Client: How does a binder grip a site where greasy side chains lie beside bare loop backbone, with arginines along the edge? My target is the MPN domain of UPF0758 protein AM1_4368 from Acaryochloris marina, and I have a 91-residue minibinder.

Target: VIDDPAVAAAALAGELMWQSQERFAVLLLDVKHRLLGTQVVSIGTATETLAHPRDIFREIIRKGATRAIVAHNHPSGQTDPSPEDLELTQQLLSGAQILGLPLLDHLILGNGDFTSLRQTTSL

Starting binder: GIIEVNKKIAEALRKEVEKLGDPDAEKFAEAYKDYVKAQEEYEKNRDSKKAKEAQEKVEKARENVLKERQKLLSKPEVMDRLADVFVEHMN

Modelled complex:
Amino acid sequence: VIDDPAVAAAALAGELMWQSQERFAVLLLDVKHRLLGTQVVSIGTATETLAHPRDIFREIIRKGATRAIVAHNHPSGQTDPSPEDLELTQQLLSGAQILGLPLLDHLILGNGDFTSLRQTTSL
Amino acid sequence: GIIEVNKKIAEALRKEVEKLGDPDAEKFAEAYKDYVKAQEEYEKNRDSKKAKEAQEKVEKARENVLKERQKLLSKPEVMDRLADVFVEHMN
């Protein structure tokens, strides 16, 4: 059961921490917040794009998740959100409301640590 | 705002499910229409003593949308076409 941002970050550490490229992933959850699976949605070297909300929501819809957490890493190891991260988070919240699907958090993973945008912003 | 977007999605879903002819897809489209209707009622009542009741109806309708979507997991072609409706309206 994913009931704490640290538990969610631990579930993604192997995929996202210590990576040389940005990766964007989705934790797919059921109504009781049990982990149905994880899905890396994008792997990029490009400074222009993280992930497009369309790709994220297509995976959420296809996999039948009823709740979701999104996450990405910063290869630098710093976990502060960029303006682009905040903008993407708002787009994802809007899309989640359209789908009727709660987006529980957006995590930014560094190299052994993370920031929860729900806990540290007015998400 | 978002209710107007959701109304457009509900109409697009209705048209798409007519083409599909799948009873489970039709139930999903009906559930989504009910969700949008509940959202409208919540907006009308958000500053009244009925706000909590209206919000609970939104939550129940939302969960029903998710339940009906789960029935479509065994129908990937149907699911893909319905997903396209949503993502087309999210830009």

Consultant: It has to cover hydrophobic surface while satisfying the polar groups it takes away from water. The target offers Phe57, Ile61, Ile98 and Leu99 for packing, loops around Gly64 and Gly100, and charge at Arg54, Arg58, Arg62 and Arg67. Every structure and change in binding here is predicted, not measured. Each candidate edits the best binder so far, the reference, and is compared with it.

Client: Does glutamate in place of Val87 make this a weaker binder?

Consultant: Yes, it is predicted to be weaker. Val87, on the binder's fourth helix, rests against target Arg54. Glutamate could in principle pair with arginine, but no reliable bound arrangement emerges, so lost nonpolar packing is only a possible cause.

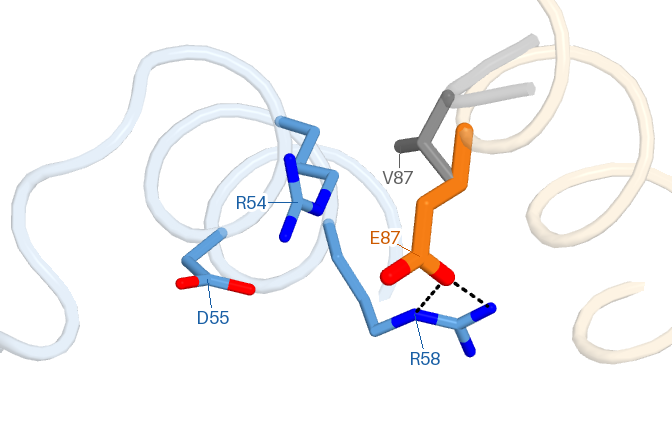
Glutamate in place of Val87 near target Arg54 and Arg58, with the old side chain gray, the new one orange and target residues blue. The close-ups each come from a single predicted structure, whose polar contacts are dashed; some don't hold up in repeat predictions, and the text doesn't count them.

Client: Can I order isoleucine in place of Arg62 with serine in place of Asp84 without losing binding?

Consultant: No, predicted binding drops sharply. Binder Arg62, on the third helix, touches target Gly100 despite the like charge of target Arg67 nearby, while binder Asp84 has no steady partner. The candidate cannot be placed with confidence, and neither edit can be blamed alone.

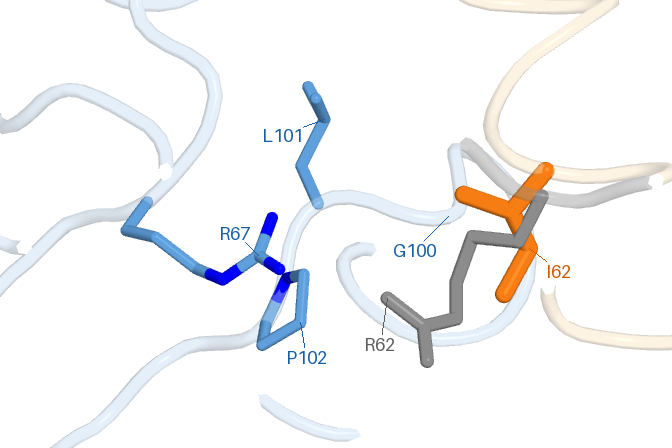
Isoleucine in place of binder Arg62, near target Arg67 and Gly100.

Client: With lysine in place of Leu73 and phenylalanine in place of Met90, is it a weaker or stronger partner?

Consultant: Apparently neither, as modelled. Lysine still meets target Gly64. In the binder's tail, phenylalanine keeps methionine's contacts with target Phe57, Gly95 and Ile98, loses Leu99 and adds a backbone hydrogen bond to Arg54. Either hydrophobic side chain seems to suit this patch.

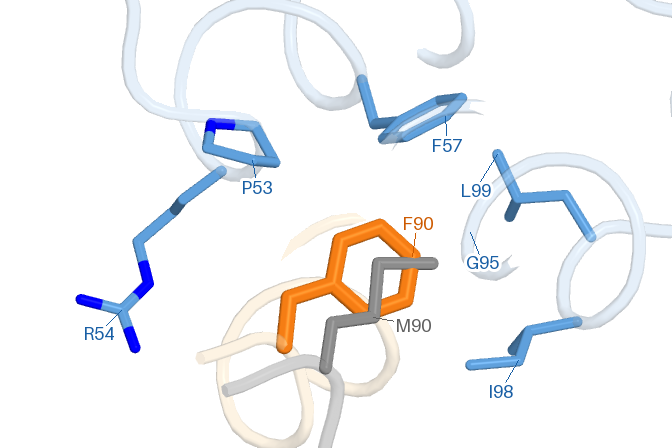
Phenylalanine in place of Met90, near target Arg54, Phe57 and Ile98.

Client: Rate tryptophan in place of Gln70 with asparagine in place of Met90: positive, negative or null for affinity?

Consultant: Negative, the predictions say. Binder Gln70 only grazes target Gly64 and Thr66, whereas Met90 covers the hydrophobic patch. A small amide may cover it poorly, or tryptophan may crowd the loop, but there is no dependable structure to decide between them.

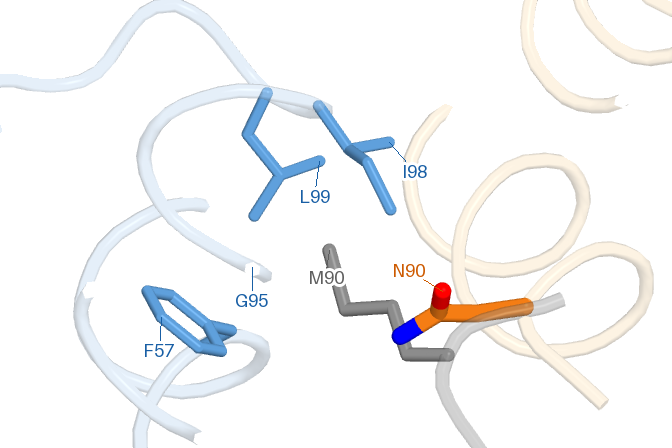
Asparagine in place of Met90, near target Phe57, Ile98 and Leu99.

Client: Does tyrosine in place of Leu73 leave binding intact?

Consultant: Yes, predicted binding is essentially untouched. The ring keeps leucine's contact with target Gly64 and also reaches Lys63, without evident benefit. The starting design remains the reference.

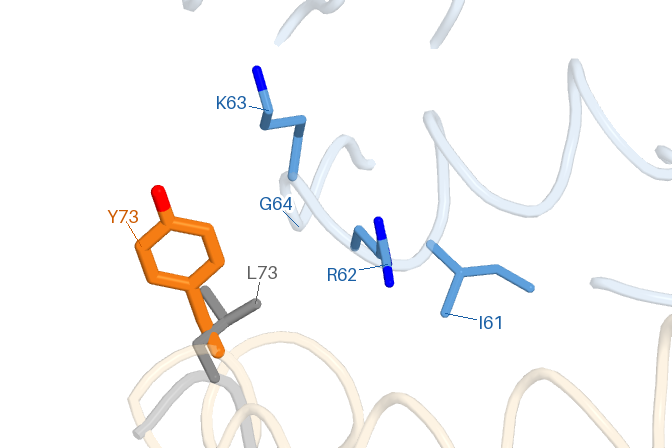
Tyrosine in place of Leu73, near target Lys63 and Gly64.

Client: Does the candidate with glutamine in place of Asn6 lose affinity?

Consultant: No, it gains a great deal of predicted affinity and becomes the reference. Asn6, on the binder's first helix, simply leans on target Ile98. Glutamine keeps that contact and hydrogen bonds to the backbone of target Gln97 and Ile98, probably because its extra methylene brings the amide within reach. Binder Val5 also takes over from Ile2 against target Ile98.

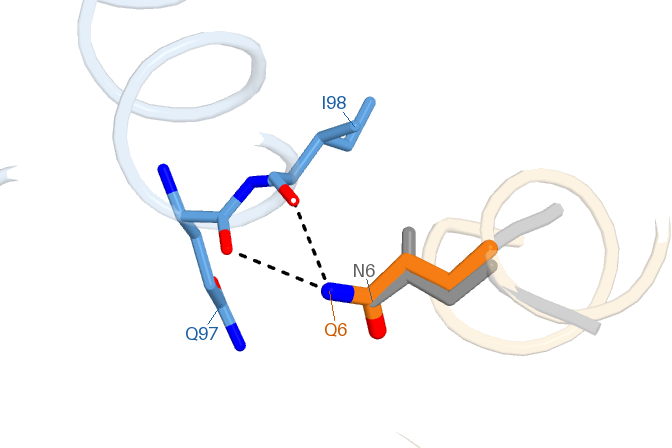
Glutamine in place of Asn6, near target Gln97 and Ile98.

Client: Might histidine in place of Tyr35 with aspartate in place of Phe86 weaken the binder?

Consultant: Not weaker, just equivalent in the predictions. Tyr35, on the binder's second helix, bonds to the backbone of target Gln97 and touches Gly100, while histidine scarcely reaches either. Aspartate, like phenylalanine, contacts target Leu99. New contacts elsewhere, including a hydrogen bond from binder Gln70 to target Gly64, may compensate.

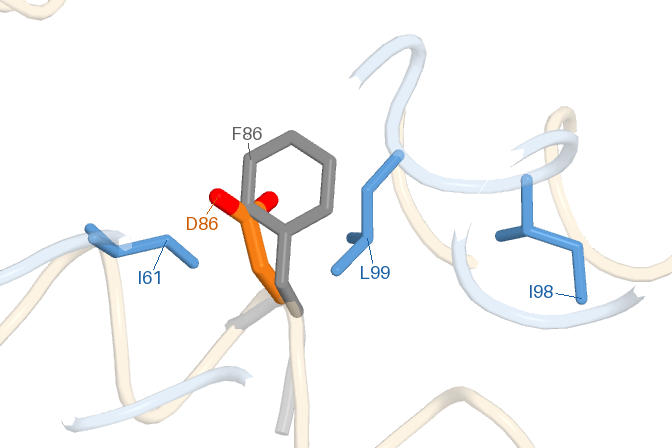
Aspartate in place of Phe86, near target Ile61, Ile98 and Leu99.

Client: Can I order tyrosine in place of Gln6 without worrying about binding?

Consultant: No, binding is expected to drop. Tyrosine lies against target Gln97 and Ile98 but gives up glutamine's hydrogen bonds to their backbone, and binder Ile2 and Val5 lose their packing too. Bulk seems a poor substitute for a well-placed amide.

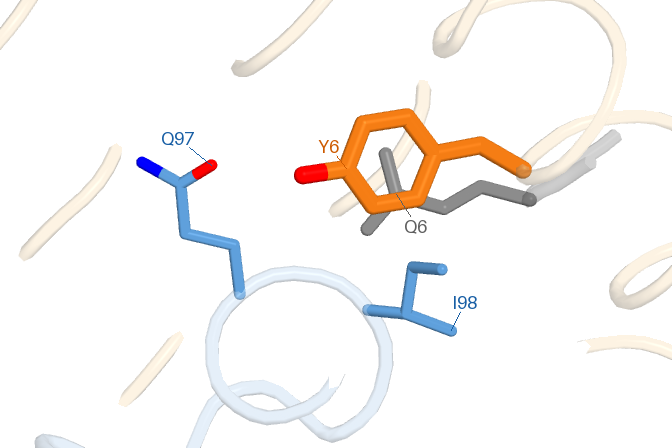
Tyrosine in place of Gln6, near target Gln97 and Ile98.

Client: Does valine in place of Tyr32 give a weaker or stronger partner?

Consultant: Far weaker, by prediction. Tyr32 reaches from the binder's second helix to hydrogen bond with the backbone of target Ile98. Valine has neither the length nor the hydroxyl, a plausible cause, though its complex is too uncertain to inspect.

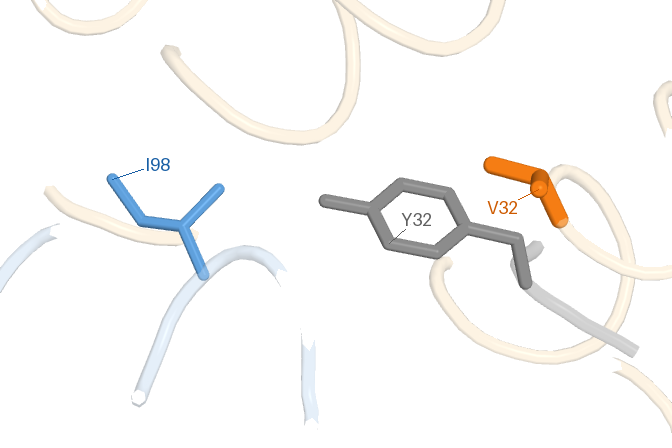
Valine in place of Tyr32, near target Ile98.

Client: How do you rate valine in place of Arg69 with tryptophan in place of Asn91?

Consultant: Strongly negative for computed affinity. In the reference, binder Arg69 only brushes target Ala65 and Leu101, and the terminal Asn91 hardly meets target Arg54. Valine now touches target Gly64, and tryptophan spreads over Pro53, Arg54 and Phe57. That added packing does not explain the loss, and the edits cannot be separated.

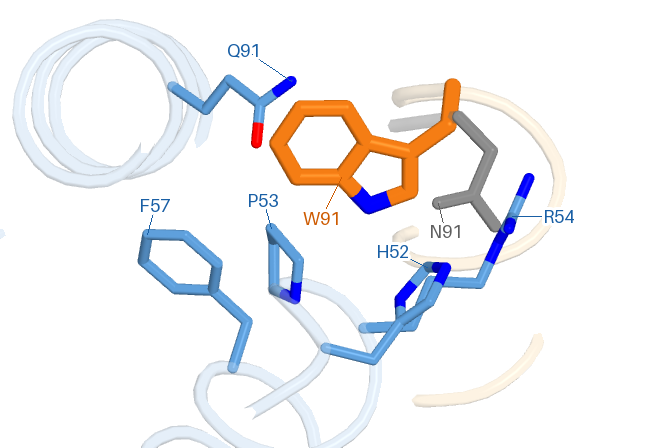
Tryptophan in place of Asn91, near target Pro53, Arg54 and Phe57.

Client: Does leucine in place of binder Arg62 leave binding intact?

Consultant: No, it badly impairs modelled binding. Leucine removes the like charge beside target Arg67 and still touches Gly100, but contact with target Pro102 goes, as does the salt bridge from binder Glu63 to target Arg67. I infer that arginine's long, polar side chain is worth more here than any repulsion costs, which also fits the isoleucine candidate.

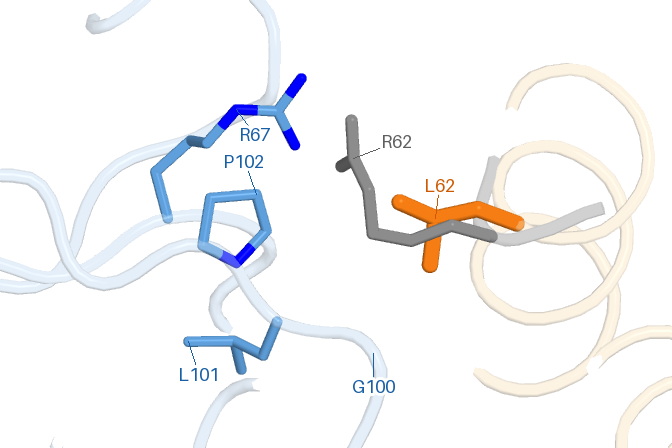
Leucine in place of binder Arg62, near target Arg67, Gly100 and Pro102.

Client: Is affinity lost with valine in place of Ile2?

Consultant: No, predicted affinity is preserved. Both branched side chains sit against target Ser94 and Gln97 from the start of the first helix, so isoleucine's extra carbon appears dispensable.

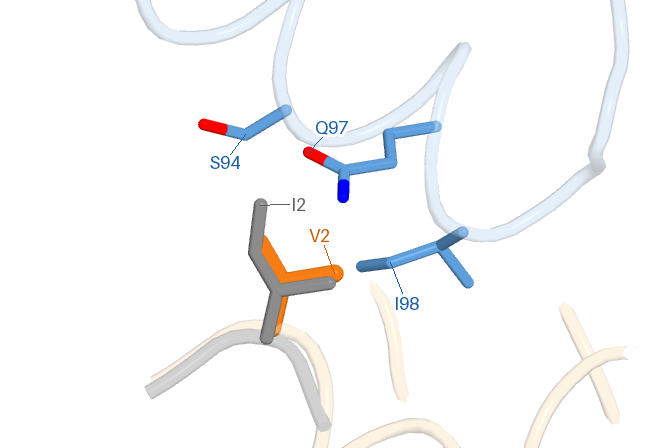
Valine in place of Ile2, near target Ser94 and Gln97.

Client: I wonder whether serine in place of Gln6 with glutamine in place of Leu66 makes a weaker binder.

Consultant: It is predicted to be equivalent. Serine loses the bonds to the backbone of target Gln97 and Ile98. On the third helix, where leucine packs against target Thr66 and Leu101, glutamine hydrogen bonds to the backbone of Thr66 and Gly100. Binder Arg69 and Gln70 gain bonds to target backbone too, so gains may offset losses. The binder's Glu63 salt bridge also disappears here, which suggests that its loss need not be costly.

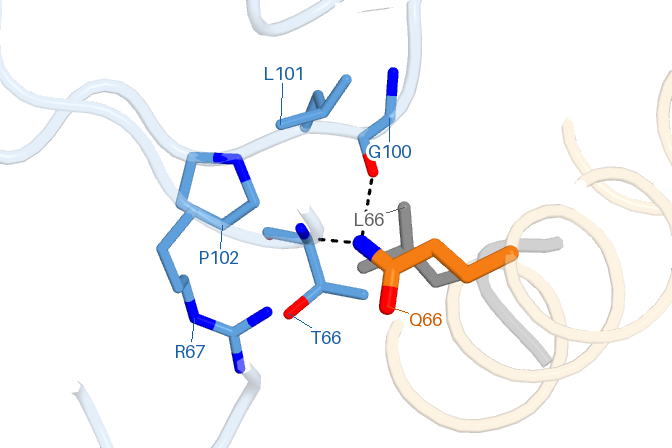
Glutamine in place of Leu66, near target Thr66, Gly100 and Leu101.

Client: Can I order tyrosine in place of Val65 with methionine in place of Phe86 and keep binding?

Consultant: Yes, binding is expected to improve, and both edits join Gln6 in the reference. Binder Val65, on the third helix, scarcely reaches target Leu99, whereas tyrosine packs against it and hydrogen bonds to its backbone. Flexible methionine keeps phenylalanine's contact with target Leu99 and adds Ile61.

Binder Arg62 and Arg69 gain bonds to the backbone of target Gly100 and Gly64 respectively, while binder Gln6 and Tyr35 lose theirs to target Gln97. Better coverage of side chains and backbone together may explain the gain, but the credit belongs to the pair.

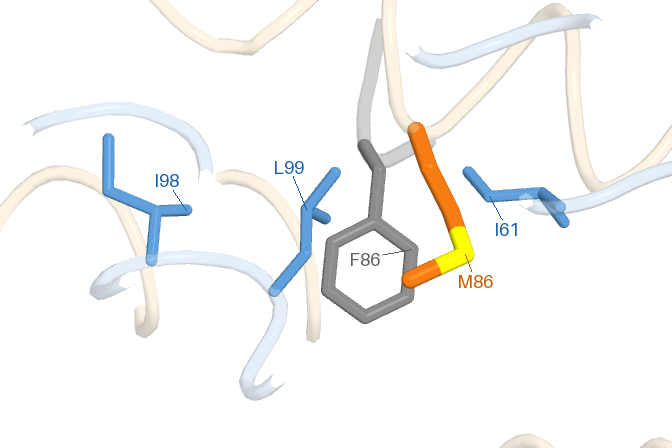
Methionine in place of Phe86, near target Ile61, Ile98 and Leu99.

Client: Is the candidate with glutamate in place of Gln70 weaker or stronger?

Consultant: Neither, it appears from the predictions. Glutamine only skims target Gly64 and glutamate finds no lasting partner, so the new charge probably sits too far out to matter.

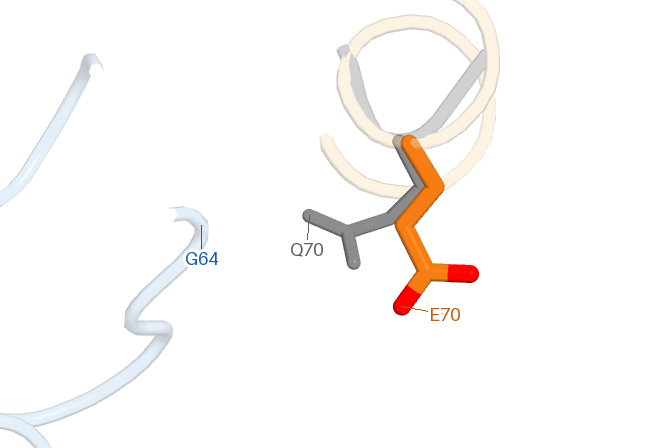
Glutamate in place of Gln70, near target Gly64.

Client: Rate asparagine in place of Leu66 together with glutamate in place of Gln70.

Consultant: Most likely negative for predicted affinity. Asparagine keeps leucine's contact with target Thr66 but loses Leu101, and binder Arg69 loses its bond to target Gly64. Glutamate, again unpartnered, is neutral alone, which points to asparagine. It may be too short either to pack like leucine or to reach the backbone as glutamine does in the earlier candidate.

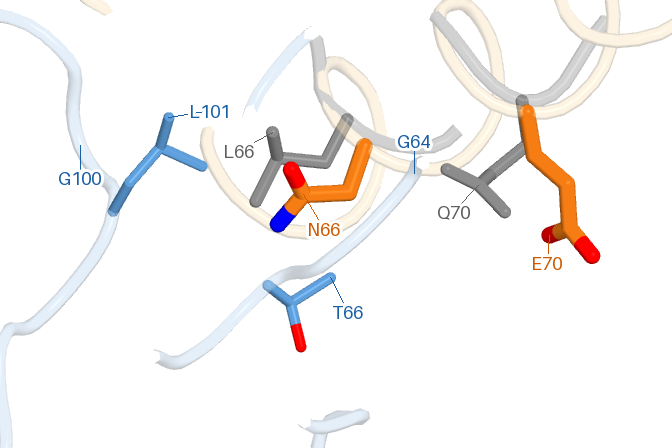
Asparagine in place of Leu66 and glutamate in place of Gln70, near target Gly64, Thr66 and Leu101.

Client: Does leucine in place of Met79 leave binding intact?

Consultant: Yes, computed binding is essentially unchanged. Either side chain, on the fourth helix, lies against the target's Arg62, so a similarly sized hydrophobic residue seems sufficient.

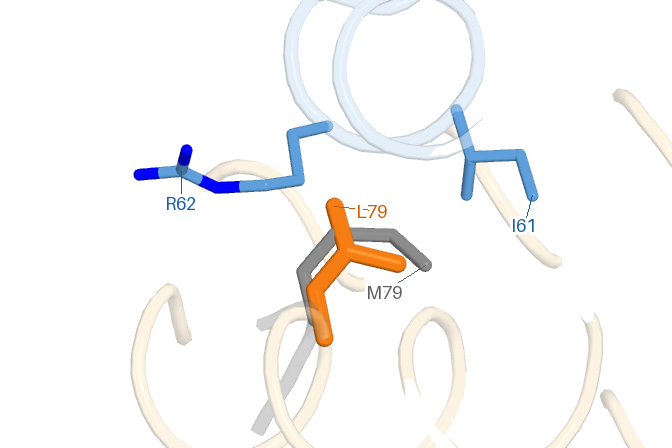
Leucine in place of Met79, near target Ile61 and Arg62.

Client: Does combining glutamate in place of Gln70 with leucine in place of Met79 lose affinity?

Consultant: No, modelled affinity holds. Glutamate stays at the fringe of target Gly64, and leucine stays on target Arg62. Binder Met90 picks up target Pro53 and Ile98 with no clear benefit, and neither edit is carried forward.

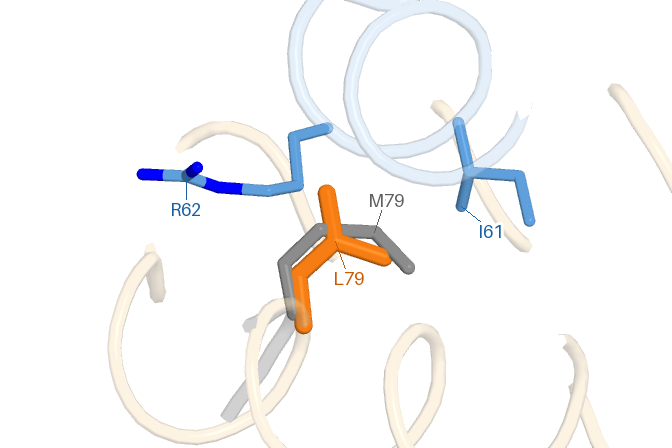
Leucine in place of Met79 in the paired candidate, near target Ile61 and Arg62.

Client: Would glutamine in place of binder Arg62 and glutamine in place of Arg69 make a weaker binder?

Consultant: Yes, a weaker one is predicted. Binder Gln62 keeps the hydrogen bond to target Gly100 but loses the packing there. Binder Arg69 lies against target Ile61 and Gly64 and bonds to the backbone of Gly64 and Ala65, whereas Gln69 bonds only to that of Ile61. Arginine's reach and broad hydrogen-bonding tip may suit these loops better, though neither edit is isolated.

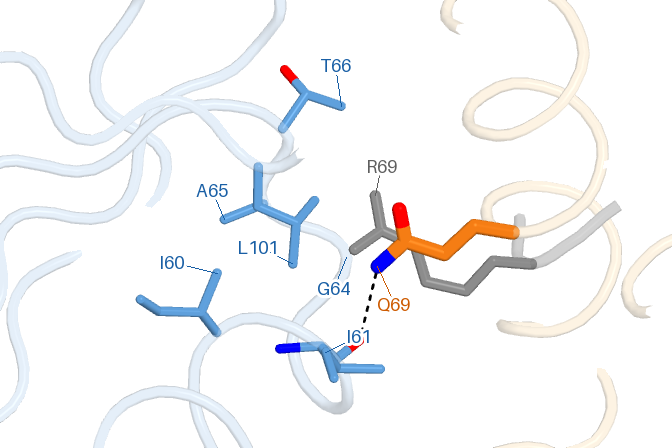
Glutamine in place of Arg69, near target Ile61, Gly64 and Ala65.

Client: Which design comes out best overall?

Consultant: The one with glutamine in place of Asn6, tyrosine in place of Val65 and methionine in place of Phe86. It is predicted to bind far better than the start, with a confidently modelled interface.

Final binder: GIIEVQKKIAEALRKEVEKLGDPDAEKFAEAYKDYVKAQEEYEKNRDSKKAKEAQEKVEKARENYLKERQKLLSKPEVMDRLADVMVEHMN

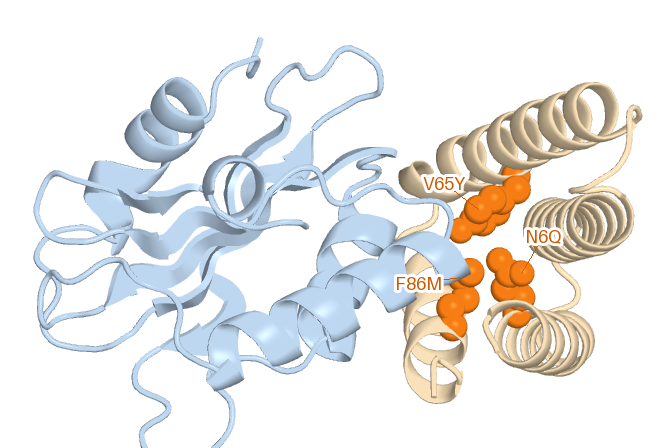
The final complex, with the target pale blue, the binder pale orange and side chains that differ from the start as orange spheres.

Client: What does this target want from a binder?

Consultant: The predictions favor side chains long enough to hydrogen bond to its exposed backbone: binder Gln6 and Tyr32 at target Ile98, binder Arg62 at target Gly100, and binder Arg69 at target Gly64 and Ala65. They also favor binder Tyr65 and Met86 as a pair around target Leu99. Binder Leu66, Val87 and Met90 supply nonpolar packing, while binder Asp80, Asp84 and Glu88 form salt bridges with target Arg62, Arg58 and Arg54 respectively. Binder positions 2, 70, 73 and 79 tolerate some change.

On the binder, the predictions argue against aliphatic residues at 62, valine at 32, tyrosine at 6, glutamate at 87 and probably asparagine at 66. Replacing Arg69 or putting asparagine at 90 is also suspect, though only from paired edits. Extra contact alone, or removing an apparent charge clash, is no assurance of better predicted binding.